The target is YwqN, a putative NAD(P)H-dependent FMN-containing oxidoreductase from Eubacteriales.

Target sequence: MKALLLNGSPREGNTYAALAALKKGFANIENLTIKEIAANDVFVSPCLACEVCHDSGECVFDDDTNDIMDAVVGADVIVFATPVYWWGITAQLKLIIDKFYSRSSQLMECKKQVGIIVVGQMPVEDTQYEIIRKQFECISDYLGWDIAFCNTYSAYDARDLENNADAINEIEGLWNLIK

The site consists mostly of loops, spanning Asp41 to Cys50 and Glu58 to Asp63 of the target, with Val52, Asp55, Ser56 and Asp64 contributed by helices. It mixes hydrophobic and acidic side chains. The binder is a 68-residue miniprotein with two helices.

Starting design: SLRGLSRAERVERALEEASRWFEQNVEAYAAHRMRKAGLDPERDPEGLAREIEEVRESRRRAAERILQ

All structures and binding outcomes described here are computational predictions, not measurements. Each round changes the baseline, meaning the best design so far, and is compared with it.

## Round 1: W21Y

Trp21, in the binder's first helix, rests against the target's Pro46 and Phe61. Once W21Y is made, the predicted interaction is preserved at about the baseline level. Tyr21 keeps these partners and also meets Ser45, suggesting that either aromatic ring can cover this patch. The starting design remains the baseline.

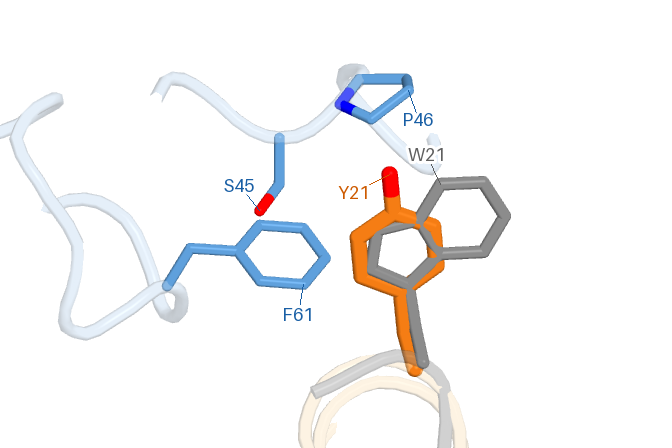
W21Y near target Ser45, Pro46 and Phe61, with the old side chain in gray, the new one in orange and target residues in blue. In every panel, a dashed line is a polar contact in that particular model; the text counts only contacts that most of the models share.

## Round 2: A18G + Y29R

In the first helix, binder Ala18 contacts target Val60 and Phe61, while Tyr29 lies against Phe43 and Asp63. The effect of A18G + Y29R on predicted binding is severely detrimental. The variant cannot be placed reliably on the target, so its contacts are unknown. Glycine removes a methyl group and tends to destabilize helices, and arginine gives up an aromatic ring. Either could be responsible, and neither is kept.

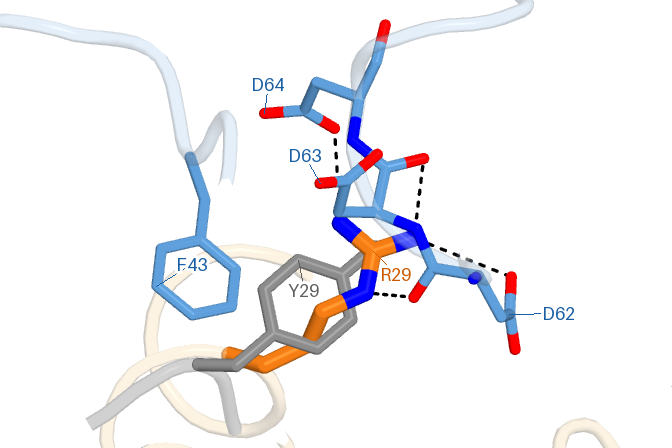
Y29R with target Phe43, Asp62, Asp63 and Asp64.

## Round 3: E17Q

Glu17, in the binder's first helix, only grazes target Leu48. The E17Q variant is predicted to bind about as well as the baseline. Gln17 settles against Leu48, but neither this contact nor the loss of charge seems to matter much. Glu17 stays.

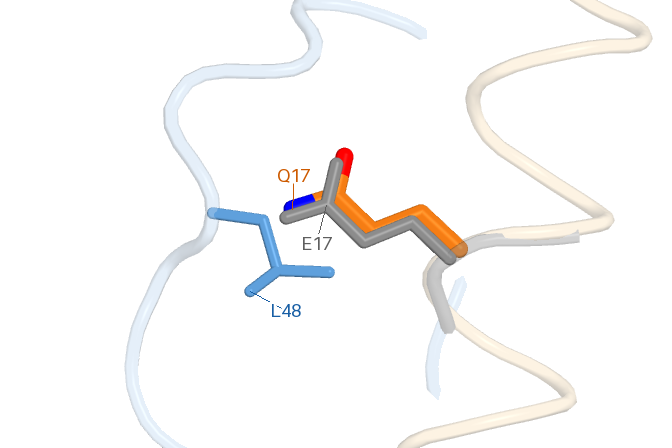
E17Q beside target Leu48.

## Round 4: R7M + A62D

Binder Arg7, early in the first helix, forms a salt bridge with target Asp55. Binder Ala62, in the second helix, sits against the target's Asp62. If R7M + A62D is applied, binding is predicted to go down sharply. No trustworthy pose emerges. Methionine cannot form the salt bridge, and the new aspartate would face another carboxylate, so both changes plausibly clash with the site's acidic character. Their effects cannot be separated, and the pair is dropped.

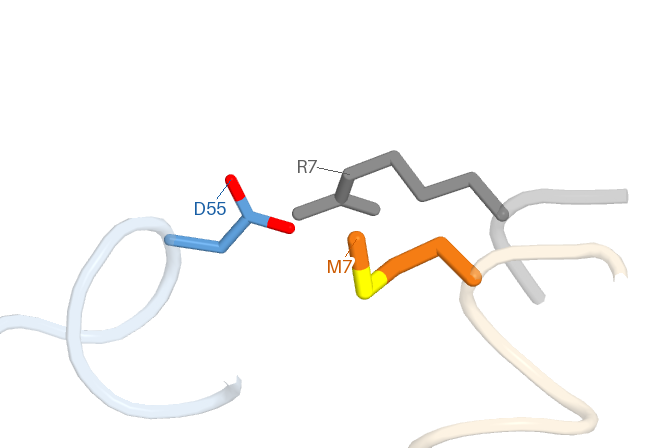
R7M with target Asp55.

## Round 5: A18M + N25Q

Binder Ala18 lies against target Val60 and Phe61, and Asn25, two turns along the helix, brushes Phe43. Here A18M + N25Q greatly lowers predicted binding. The variant's placement is too uncertain to assign contacts. Methionine may overfill the space available at position 18. Together with round 2, this would fit a need for alanine's size, although both substitutions come with a second change. The baseline is unchanged.

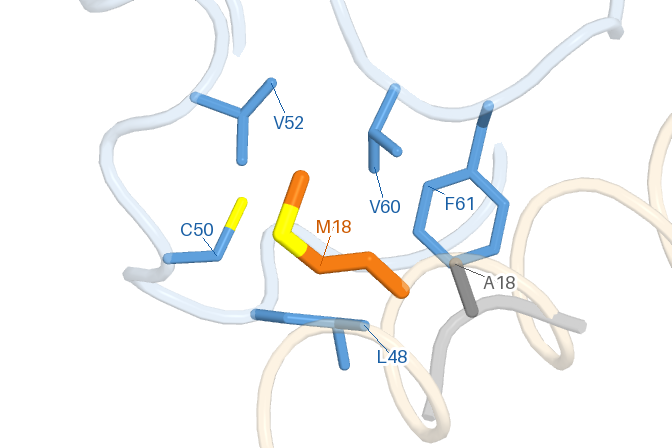
A18M, laid onto the earlier design's pose, with target Leu48, Cys50, Val52, Val60 and Phe61.

## Round 6: R59N

Arg59, in the binder's second helix, leans on target Asp62. With R59N in place, the modelled interaction is essentially preserved. Asn59 reaches Asp62 through a backbone hydrogen bond, and the positive charge appears dispensable despite the acidic neighbor. The change is not adopted.

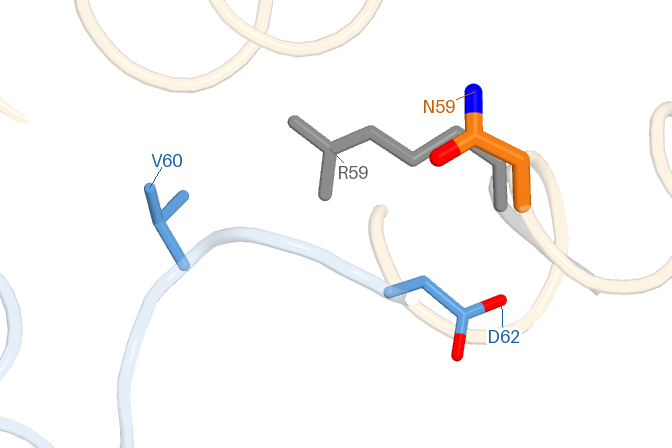
R59N with target Val60 and Asp62.

## Round 7: S58N + I66F

In the second helix, binder Ser58 hydrogen-bonds to target Asp62, and Ile66 touches Val60. The effect of S58N + I66F on predicted binding is favorable. Phe66 spreads across target Val52, Ser56, Glu58, Cys59 and Val60, whereas Asn58 only skims Asp62 and binder Ala18 loses touch with Val60. The broader surface covered by the ring is a plausible explanation, but neither change is tested alone. Both enter the baseline.

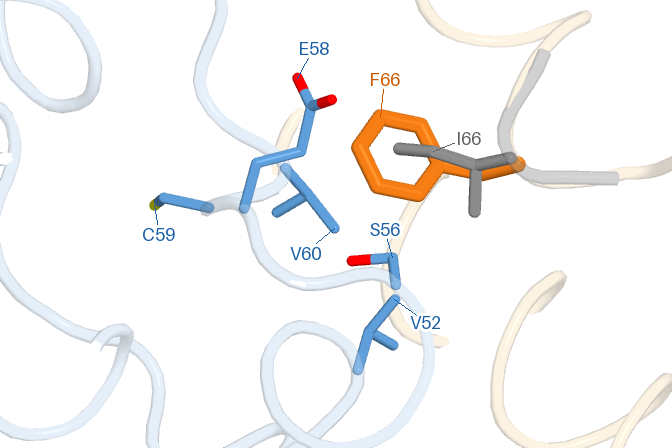
I66F with target Val52, Ser56, Glu58, Cys59 and Val60.

## Round 8: F22M

Phe22, in the binder's first helix, has no consistent contact with the target. The F22M variant is predicted to be a much stronger binder than the baseline. Met22 nestles against target Phe43, Phe61 and Asp63, and the neighboring binder Trp21 gains contact with Ser45. A flexible, unbranched side chain probably fits against the target's aromatic rings in a way that rigid phenylalanine cannot. F22M is carried forward.

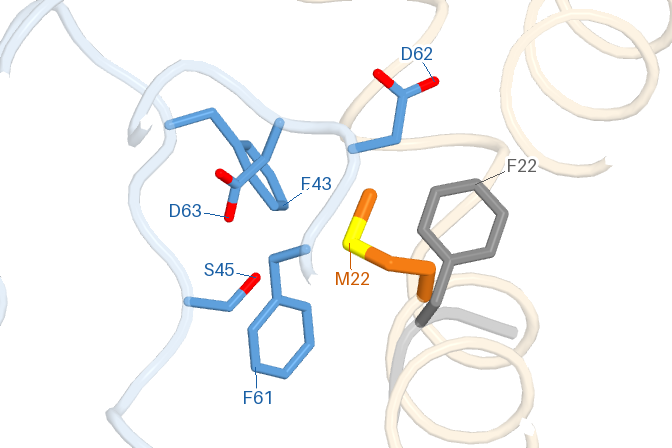
F22M with target Phe43, Ser45, Phe61, Asp62 and Asp63.

## Round 9: A14Y + R65K

Binder Ala14, in the first helix, contacts target Cys50, and Arg65, in the second, forms a salt bridge with Glu58. If A14Y + R65K is applied, binding is expected to go down. Tyr14 touches Val52 as well as Cys50, and Lys65 retains the salt bridge, so the contacts do not explain the decline. Crowding by tyrosine and poorer pairing by lysine are both possible. Neither change is kept.

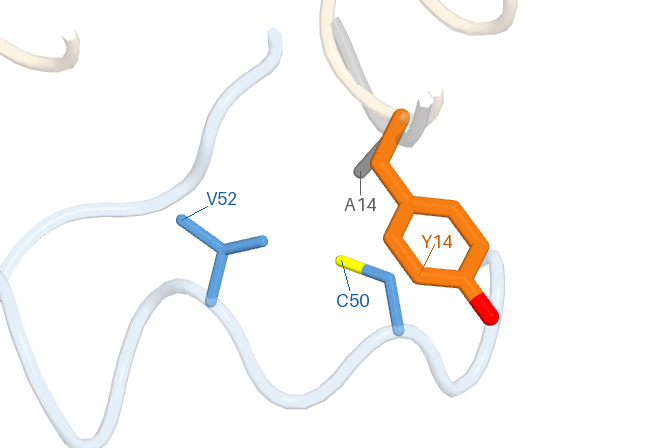
A14Y with target Cys50 and Val52.

## Round 10: Y29H + N58E

Binder Tyr29 lies against target Phe43 and Asp63, while Asn58 has only glancing contact with Asp62. Here Y29H + N58E lowers predicted binding markedly. His29 keeps the same partners, but Glu58 brings a negative charge close to target Asp62. Binder Met22 also trades Phe43 and Asp63 for Asp62. Repulsion may have disturbed the interface, although the loss of tyrosine, shared with round 2, could also be the cause. The pair is discarded.

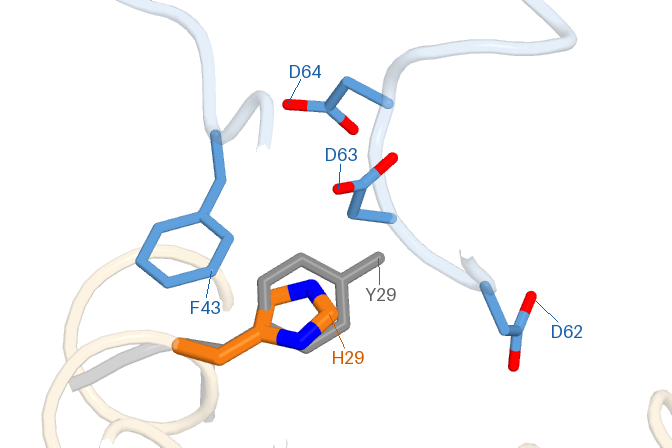
Y29H with target Phe43, Asp62, Asp63 and Asp64.

## Round 11: V11P + H32F

In the first helix, binder Val11 contacts target Val52, and His32 rests on Val42 and Phe43 while hydrogen-bonding to Asp64. Once V11P + H32F is made, the predicted interaction is badly undermined. Pro11 hardly reaches Val52, and Phe32 touches Asp41, Val42 and Phe43 but cannot make the hydrogen bond. Binder Glu17 comes away from Leu48, and Met22 from Phe43 and Asp63. Helix distortion by proline, the missing hydrogen bond, or both may account for this. The baseline stands.

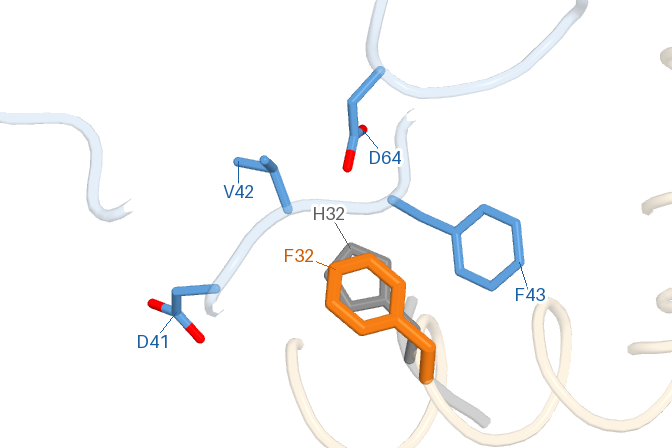
H32F with target Asp41, Val42, Phe43 and Asp64.

## Round 12: R7K + R59E

Binder Arg7 pairs with target Asp55, and in the present baseline Arg59 makes a backbone hydrogen bond with Asp62. The effect of R7K + R59E on predicted binding is roughly neutral. Lys7 maintains the salt bridge, Glu59 makes only faint contact with Asp62, and binder Met22 loses Asp63. Set beside round 4, this suggests that either positive residue can serve at position 7, while position 59 again appears tolerant. Both arginines stay.

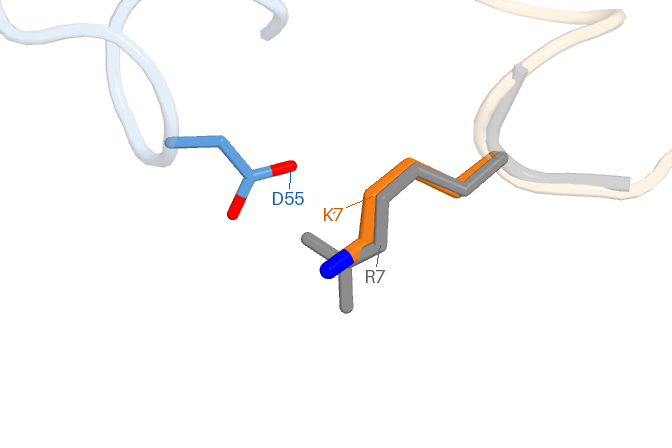
R7K with target Asp55.

## Round 13: L2F

Leu2, in the binder's N-terminal loop, makes no lasting contact with the target. The L2F variant is a stronger predicted binder than the baseline. Phe2 lies against target Leu48 and Cys50, while binder Glu17 gives up its contact with Leu48. The larger ring likely covers a hydrophobic patch that leucine does not hold steadily. L2F joins the baseline.

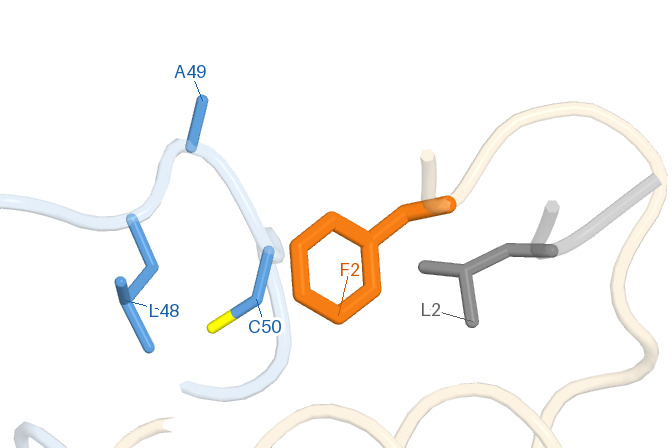
L2F with target Leu48, Ala49 and Cys50.

## Round 14: V55S

Val55, in the binder's second helix, is only just in contact with target Asp62. If V55S is applied, predicted binding stays about flat. Ser55 is equally peripheral, which probably explains why a polar side chain makes little difference. Val55 is retained.

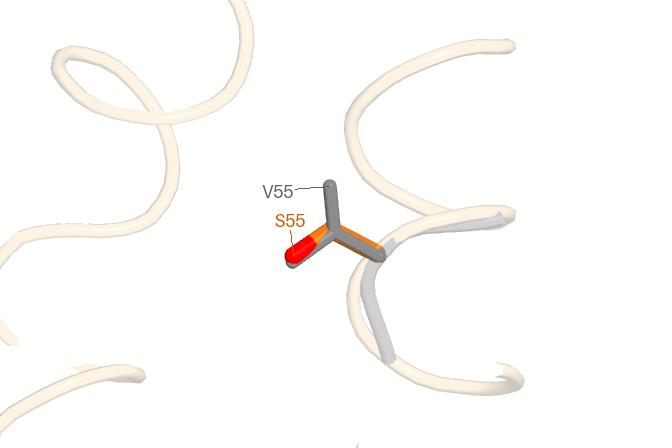
V55S, with no target residue close enough to be drawn.

## Round 15: A62V

Binder Ala62, in the second helix, sits against target Asp62. Here A62V keeps predicted binding steady. Val62 has the same partner, so there seems to be room for a slightly larger neutral residue. This hints that any harm from aspartate in round 4 arises from charge more than size. The change is not adopted.

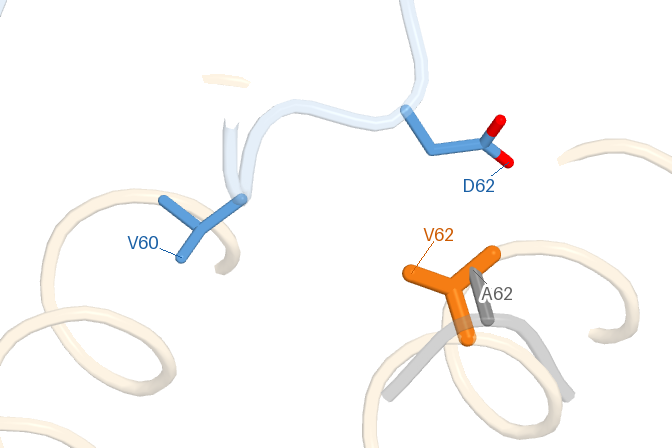
A62V with target Val60 and Asp62.

## Final design and target preferences

The best design comes from round 13 and carries L2F + F22M + S58N + I66F. It is predicted to bind far better than the starting design, with a confidently modelled interface.

Final design: SFRGLSRAERVERALEEASRWMEQNVEAYAAHRMRKAGLDPERDPEGLAREIEEVRENRRRAAERFLQ

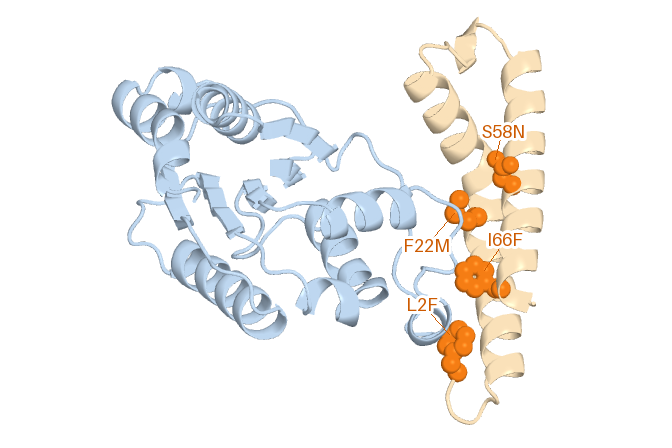
The final complex, with the target in pale blue, the binder in pale orange and side chains that differ from the start as orange spheres.

The predictions favor well-fitted hydrophobic coverage of the target's loops. The clearest cases are flexible methionine at binder position 22, against target Phe43 and Phe61, and phenylalanine at position 2, against Leu48 and Cys50. Phenylalanine at 66, over Val52 and Val60, is supported only together with Asn58. Binder Val11, Ala14, Leu15 and Ala18 line the surface formed by Cys50, Val52, Val60 and Phe61. Position 21 accepts tryptophan or tyrosine against Pro46, and binder Tyr29 covers Phe43.

Polar contacts complete the modelled interface. Arginine or lysine at binder position 7 pairs with target Asp55, Arg65 pairs with Glu58, and His32 hydrogen-bonds to Asp64. Binder Arg10 and Lys36 hydrogen-bond to the target backbone at Cys50 and Asp41, respectively. Positions 17, 55 and 59 tolerate the substitutions tried, and 62 accepts alanine or valine.

The predictions argue against acidic residues at binder positions 58 and 62, which face target Asp62, and against losing the charge at 7, Tyr29 or the His32 hydrogen bond. They also disfavor bulky residues at 14 and 18, and proline or glycine within the first helix. Each of these cautions rests on paired changes, so the individual causes remain inferences.